The target is a DUF1772 domain-containing protein from Amycolatopsis.

Target sequence: MQVKTGRWARIATVGQAHWFFGNLYEAVVDVPRLTGDRSPGLLTSGSPARYFIPAAPATIASTALALTGSWRDGGDRRAIVTAAAGTAVATGITVHLVRSVNLPLLKEQPDRVRREELAKKWHRANLARLALLILVRFAFRRATADRR

Starting minibinder sequence: MTPEQREAIRLSPEVFAPLAREFIAGDDPGADPAQVDADVRRVLDLNLSGLRYYLERDPAAADRYRARVRAL

The two are predicted to dock like this:
């Protein structure tokens, strides 16, 4: 047996789920409208970033390793490309939201109107990200299925 | 944080577990049920740590979350 695609796929599955439900919880709690309420030190100590930032590289790496293994093993190429592209786009949305919403909310102390605009932007982009993560999950499951 | 809010936090893994199970395994006939259950628990426990950060800082957020959990 070549590379243990199942091990990386299992790690990636946990990471993808952690990512999806993390973003879902943030939407339910309405994190953008909470972010600017507070101490500026929140970004570094006790903040949710301490729990998500280490997990994101692990999820991306394990996803890439599992998809690479599936590609080498002759897996469903359409599913592999879909999962990879969806992961990349979801990552891009995350970077965009951190730079254009989360950091401004933490650093700039925006007024109520601006905060509402940033919160709406966050929720709209987050819905797209949640949908992409569902798509990634379906494609990834198909890409790494061991039915040959 | 109120006892009601703490209860909502404590219940969130049970409320979200069916959705997490569907996300992780769906109807995959090859999935090991014991492994799926372990993965579901791990994911939800990890997310609860981050969720507590928000809920402990804002009673309004905790109340909204409690209301959402009860509606599910």

All structures and outcomes are computed rather than measured, with each effect drawn from a comparison of predicted interfaces.

## Trial 1: position 24

The substitution is I to D at position 24, in binder helix 1. I24 rests against target T13 and A17, and its backbone hydrogen-bonds to target R137. With aspartate installed, the binder is predicted to be far inferior to its parent, the best design so far. The variant cannot be placed reliably on the target, possibly because burying a charge against this small, uncharged patch is costly.

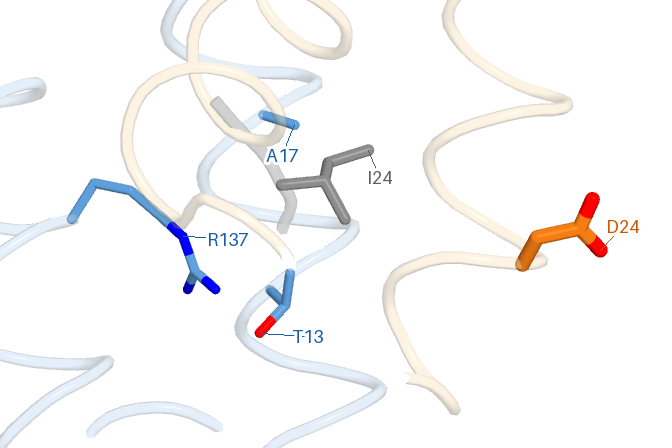
I to D at position 24, overlaid on the parent's pose, with the old side chain gray, the new one orange and target T13, A17 and R137 blue. Throughout, dashed lines are the polar contacts of just the one model drawn; the text counts only contacts that most of the models share.

## Trial 2: position 68

R to P at position 68 replaces a helix 3 arginine that touches target V28. The variant is predicted to bind about as tightly as the parent, which is retained. Proline only grazes V28, while binder Y65 gains contact with target Y25. Although proline usually disrupts helices, it may be tolerated this close to the chain's end.

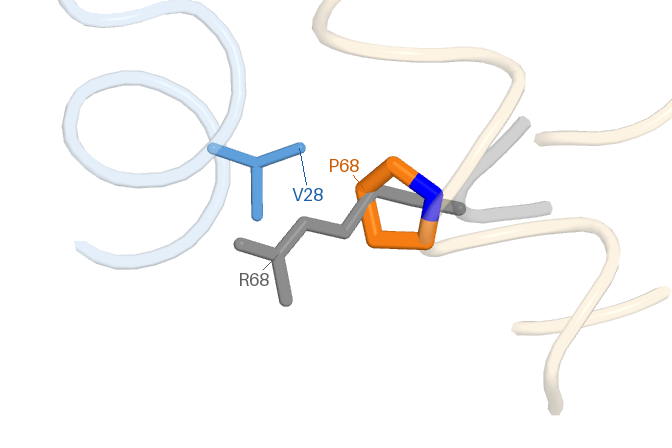
R to P at position 68, beside target V28.

## Trial 3: position 16

F to R at position 16 removes a helix 1 ring that lies against target Y25. The complex is expected to be less stable, and the parent stays. Arginine still touches Y25 and adds a hydrogen bond to it, but binder Y54 loses target L34 and binder Y65 loses target V28. The added polar interaction probably does not make up for the lost aromatic packing.

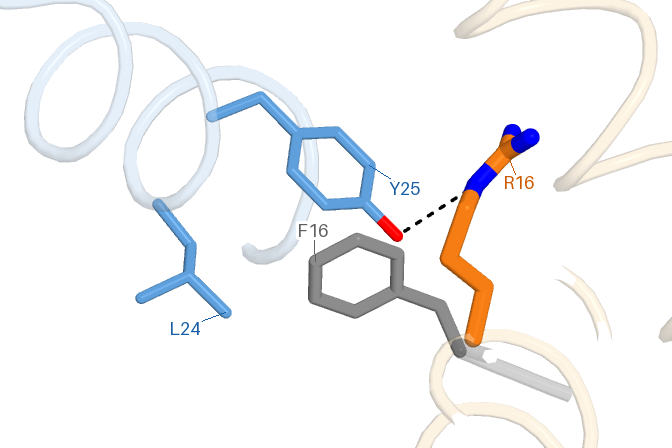
F to R at position 16, with target L24 and Y25.

## Trial 4: position 68

R to M at position 68 puts an uncharged chain in place of the arginine beside target V28. The variant shows essentially unchanged predicted binding and is not kept. Methionine preserves the V28 contact, although binder Y65 loses its own. Together with the proline result, this suggests that the charge at position 68 contributes little.

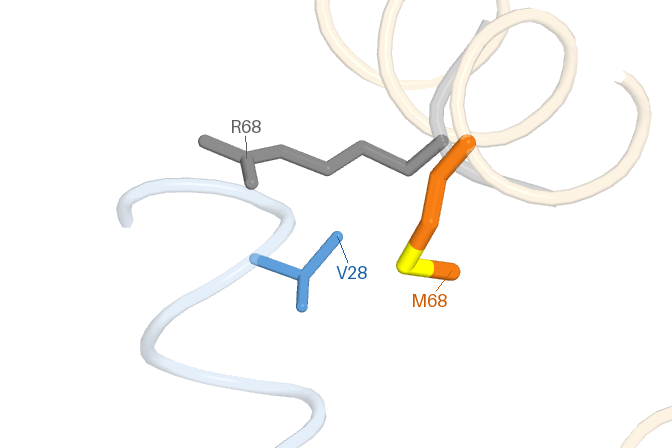
R to M at position 68, beside target V28.

## Trial 5: position 43

V to N at position 43 alters a helix 2 residue that sits against target V14 and A17. Of the two designs, the parent is the better predicted binder. Asparagine touches A17 and hydrogen-bonds to its backbone, but gives up V14. A polar amide appears to suit these nonpolar side chains less well than a valine that spans both.

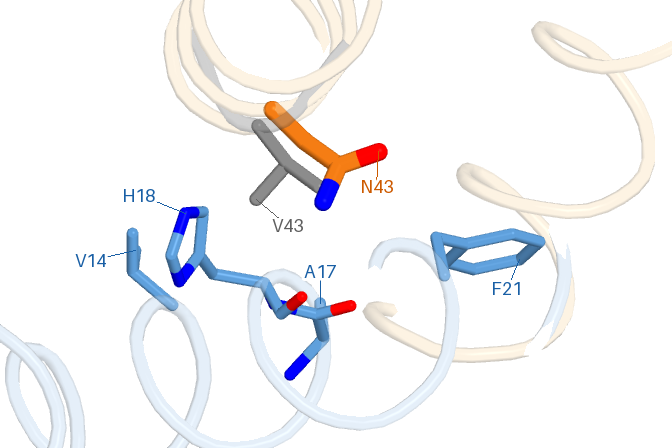
V to N at position 43, with target V14, A17, H18 and F21.

## Trial 6: position 51

L to R at position 51 introduces a charge where helix 2 meets target Y25. The change is predicted to be roughly neutral for binding, so leucine stays. Arginine maintains the Y25 contact, while binder Y54 loses target L34. The flexible hydrocarbon stem of arginine can plausibly stand in for leucine against the ring.

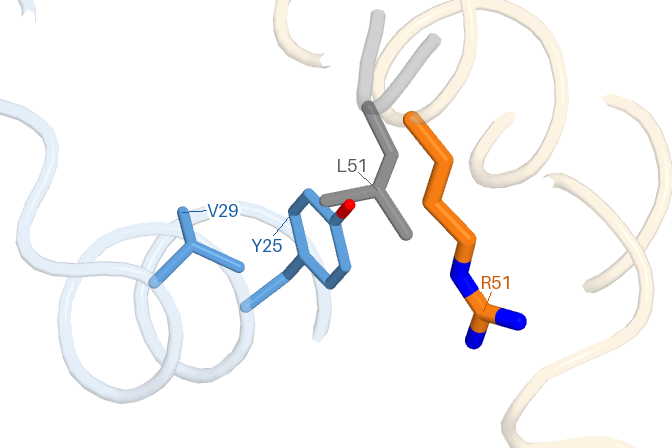
L to R at position 51, with target Y25 and V29.

## Trial 7: position 53

Y to W at position 53 enlarges a helix 2 aromatic that lies along target G46, S47 and P48. With tryptophan installed, the binder is predicted to be superior, and it becomes the parent. W53 contacts target G41, G46 and S47 and hydrogen-bonds to the backbone of S45, although binder Y54 loses target V29. Glycines leave the backbone of this target loop accessible, which likely suits a broad indole ring bearing a hydrogen-bond donor.

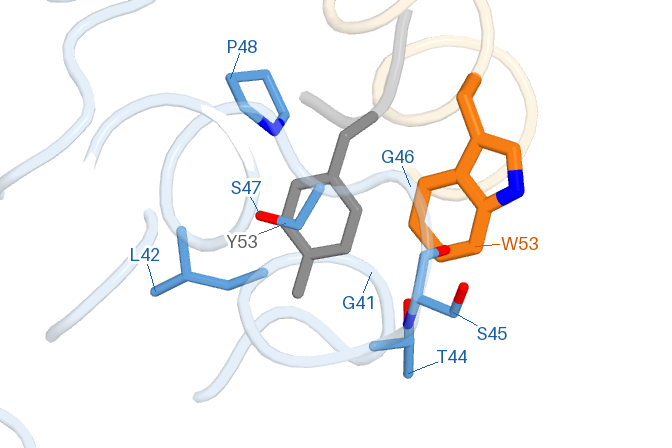
Y to W at position 53, with target G41, L42 and T44 through P48.

## Trial 8: position 58

D to Y at position 58 falls in the binder loop between helices 2 and 3, where aspartate scarcely reaches target L34. The variant is predicted to bind more tightly, and Y58 is carried forward with W53. Tyrosine settles against L34. Elsewhere, binder N47 and Y54 gain target H18 and Y25, respectively, while binder F16 loses target L24. The likely benefit is that a ring covers the nonpolar leucine as a short carboxylate cannot.

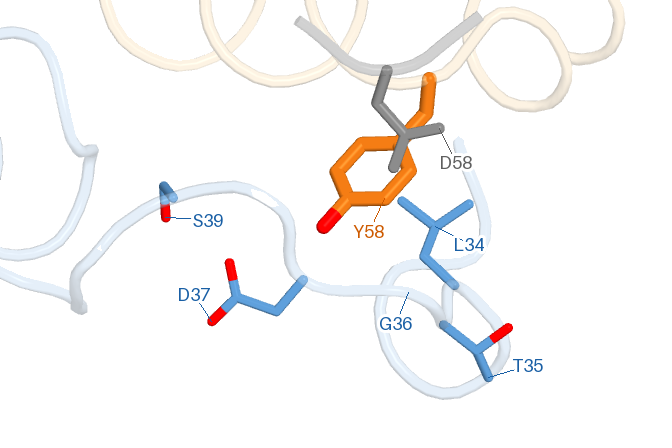
D to Y at position 58, with target L34 through D37 and S39.

## Trial 9: position 19

L to M at position 19 changes a helix 1 residue in contact with target F21. The complex is expected to be about as stable as before, and the parent is retained. Methionine also meets F21, while binder Y54 loses target L34. The two similarly sized hydrophobic side chains seem interchangeable against this ring.

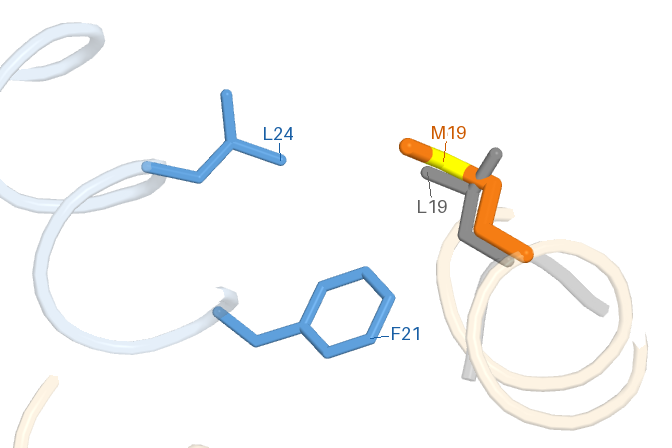
L to M at position 19, with target F21 and L24.

## Trial 10: position 35

Q to E at position 35 adds a negative charge to a helix 2 site touching target R10. The variant shows about the same predicted binding and is not adopted. Glutamate stays against R10, and binder D39 forms a salt bridge with that arginine. Such a pair may gain little because both charges already interact well with water.

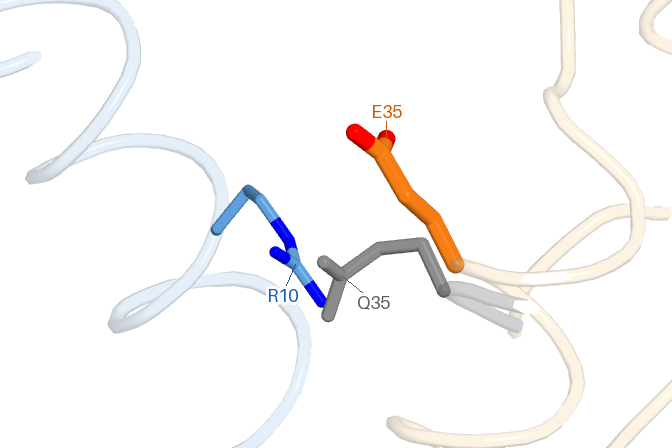
Q to E at position 35, beside target R10.

## Trial 11: position 39

D to W at position 39 replaces a short helix 2 side chain next to target V14. Between parent and variant, the better predicted binder is the parent, by a wide margin. Tryptophan spreads over target R10, T13 and V14, but binder Q35 loses R10, binder Y54 loses target Y25, and binder N47 loses its hydrogen bond to the target H18 backbone. The bulky ring may shift helix 2, disturbing contacts along its length.

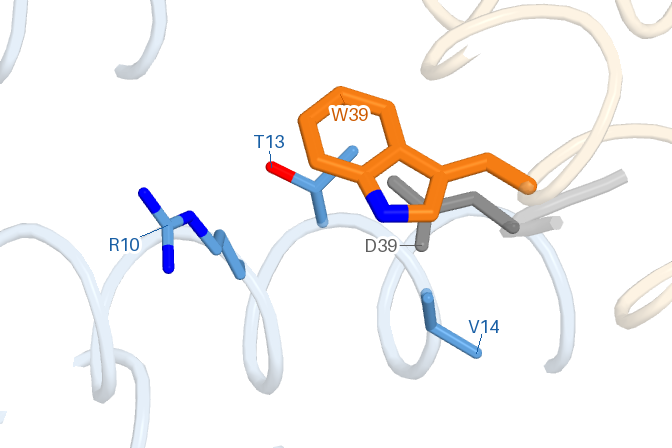
D to W at position 39, with target R10, T13 and V14.

## Trial 12: position 51

L to F at position 51 places a ring where the helix 2 leucine touches target Y25. The change is predicted to hurt binding and is discarded. Phenylalanine retains Y25 and binder N47 gains a hydrogen bond to target H18, but binder Y54 and A61 lose target L34 and V29, respectively. Since arginine is tolerated here, the difficulty is probably the ring's rigid width.

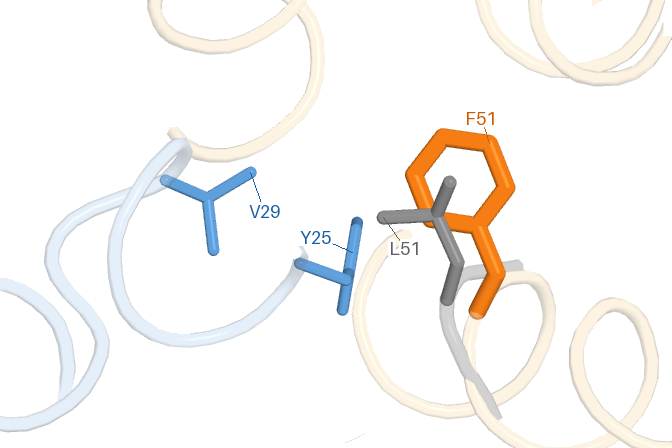
L to F at position 51, with target Y25 and V29.

## Trial 13: position 24

I to D at position 24 recurs, now in a parent carrying W53 and Y58. Isoleucine still contacts target T13 and A17, with its backbone bonded to target R137. With aspartate in place, the binder is again predicted to be far inferior and is dropped. No dependable bound arrangement emerges, suggesting that gains at the other end of the interface cannot offset a charge at this hydrophobic contact.

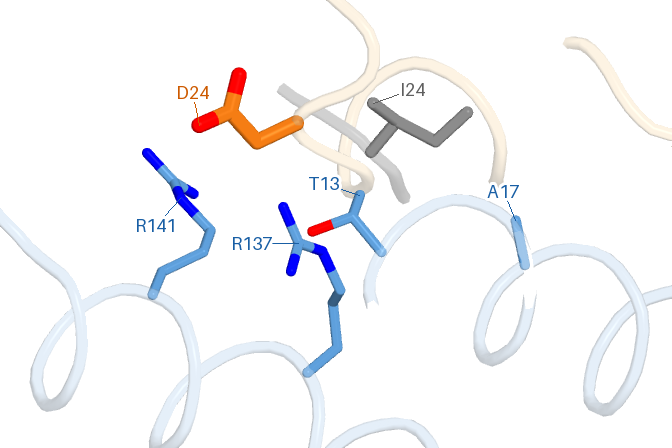
I to D at position 24, with target T13, A17, R137 and R141.

## Trial 14: position 23

F to V at position 23 shrinks a helix 1 residue nestled among target Q16, A17, F20, F21, L133, I134 and R137. The variant is predicted to bind much more loosely, so phenylalanine stays. Valine preserves the position's backbone hydrogen bonds to target R137 and R141 but no longer reaches Q16, L133 or I134. This largely hydrophobic pocket apparently needs to be filled, and the backbone bonds alone do not suffice.

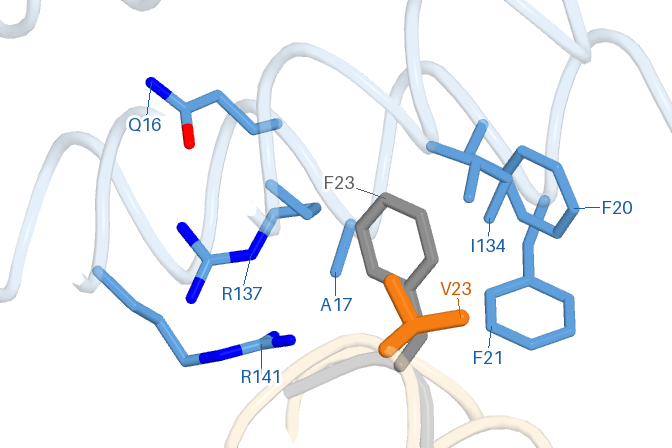
F to V at position 23, with target Q16, A17, F20, F21, I134, R137 and R141.

## Trial 15: position 61

A to W at position 61 enlarges a helix 3 residue lying against target V29 and L34. The complex is expected to be far less stable, and alanine is retained. Tryptophan keeps only L34, while binder N47 loses both target Y25 and its hydrogen bond to the target H18 backbone. Alanine likely permits a close approach that the indole obstructs.

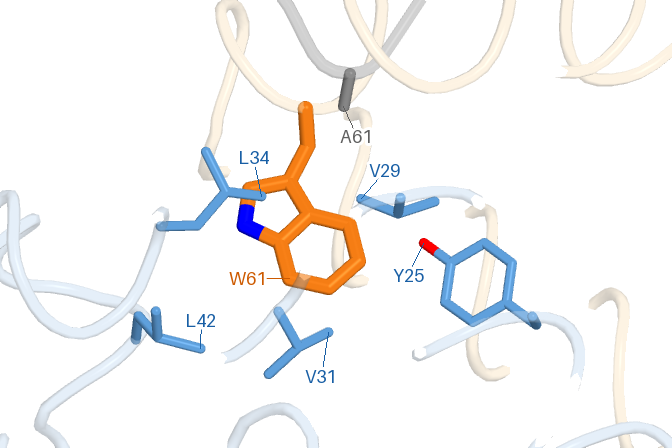
A to W at position 61, with target Y25, V29, V31, L34 and L42.

## Trial 16: position 64

R to Y at position 64 replaces a helix 3 arginine that touches target D30 and hydrogen-bonds to the backbone of target V29. The variant shows greatly reduced predicted binding and is not kept. Tyrosine contacts both residues without the hydrogen bond, and binder A61 loses V29. Losing that bond and a positive charge near D30 may be responsible, and a new salt bridge between binder D39 and target R10 does not compensate.

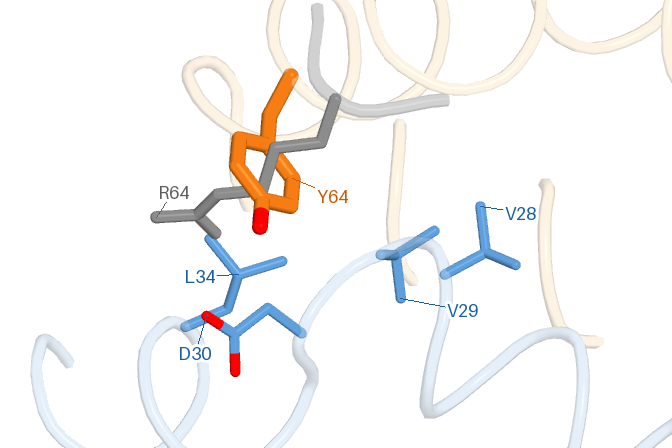
R to Y at position 64, with target V28, V29, D30 and L34.

## Trial 17: position 43

V to A at position 43 trims the helix 2 side chain that spans target V14 and A17. Of the two, the parent is predicted to bind better and remains in place. Alanine reaches only A17, and binder Y54 loses target Y25, although binder N47 gains a hydrogen bond to target H18. Alanine and asparagine both forfeit V14, pointing to that contact as a likely source of valine's advantage.

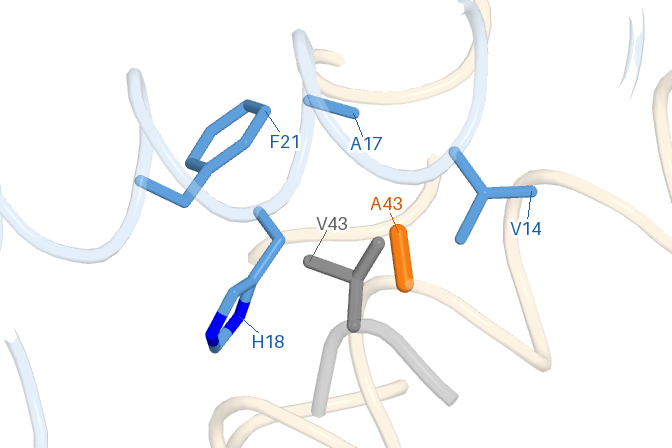
V to A at position 43, with target V14, A17, H18 and F21.

## Trial 18: position 13

P to A at position 13 changes a helix 1 residue with no consistent contact to the target. The substitution is predicted to help binding and joins W53 and Y58 in the parent. Alanine makes no lasting contact either, so any effect is probably indirect. Binder F16 gains target L24, binder L51 gains target V29, and binder N47 moves its hydrogen bond from the backbone of target H18 to that of G22, while binder Y54 loses target L34. Removing proline may let helix 1 settle differently, but the contacts do not establish a cause.

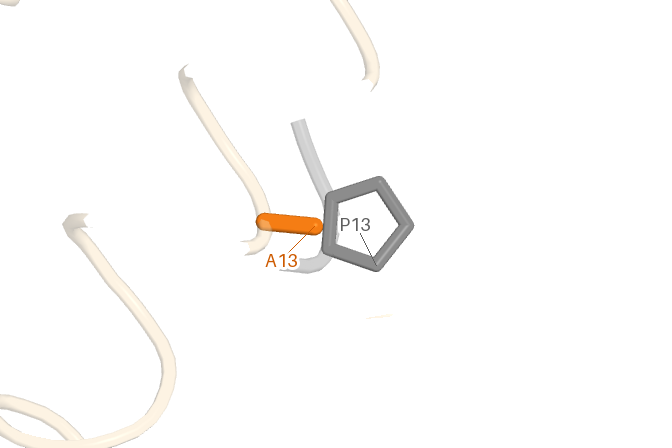
P to A at position 13, with no target residue near enough to be drawn.

## Trial 19: position 54

Y to V at position 54 removes a helix 2 ring that contacts target Y25, V31 and P48. With valine installed, the binder is predicted to be inferior, and the parent stands. Valine only brushes target Y25, V29 and L34, while binder L51 loses target V29 and binder W53 loses target L42. It seems too short to bridge this gap and support the neighboring contacts.

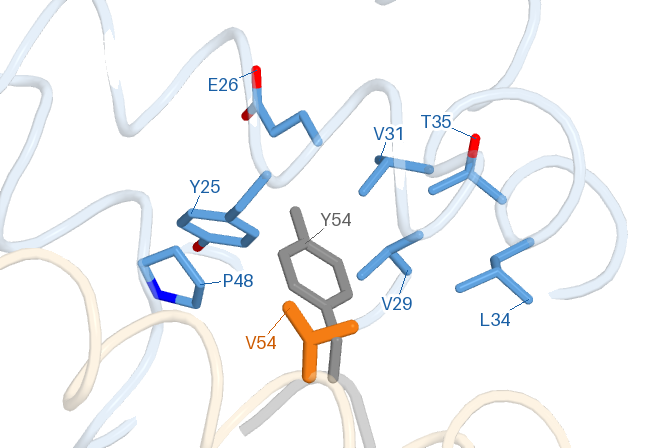
Y to V at position 54, with target Y25, V29, V31, L34 and P48.

## The final design and the target's preferences

The best design combines P to A at position 13, Y to W at position 53 and D to Y at position 58. It is predicted to bind far better than the starting design, and its interface is modelled with confidence.

Final sequence: MTPEQREAIRLSAEVFAPLAREFIAGDDPGADPAQVDADVRRVLDLNLSGLRWYLERYPAAADRYRARVRAL

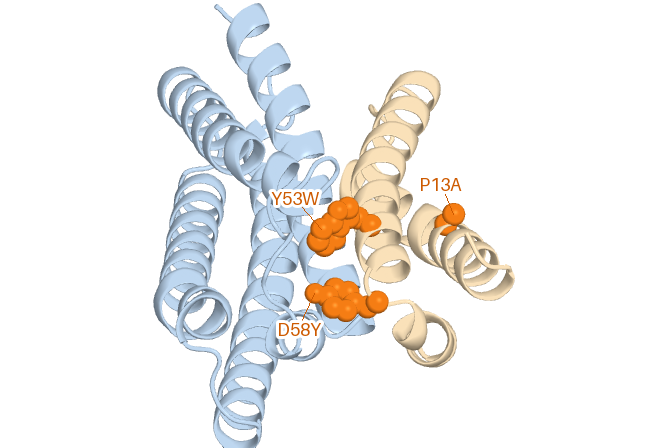
The final complex, with the target pale blue, the binder pale orange and the side chains that differ from the start as orange spheres.

The predictions favor a mostly hydrophobic binding face with closely matched side-chain sizes. On helix 1, they favor a large aromatic at position 23 to fill the pocket around target F20, F21 and I134, a nonpolar residue at 24 against target T13 and A17, and a ring at 16 beside target Y25. On helix 2, valine at 43 spans target V14 and A17, tryptophan at 53 covers the loop around target G46, and tyrosine at 54 reaches target Y25, V31 and P48. Tyrosine at 58 adds cover for target L34. Alanine is preferred to proline at 13, and arginine to tyrosine at 64, although neither position holds a steady target contact in the final model.

Binder positions 19, 35 and 68 tolerate the substitutions tried without predicted gain, and position 51 accepts leucine or a flexible arginine. The predictions disfavor aspartate at 24, arginine at 16, a polar or smaller residue at 43, shortening the aromatics at 23 and 54, and bulky rings at 39, 51 and 61. A new hydrogen bond or salt bridge does not by itself ensure better predicted binding, and added aromatic bulk is favored only where the target appears to have room for it.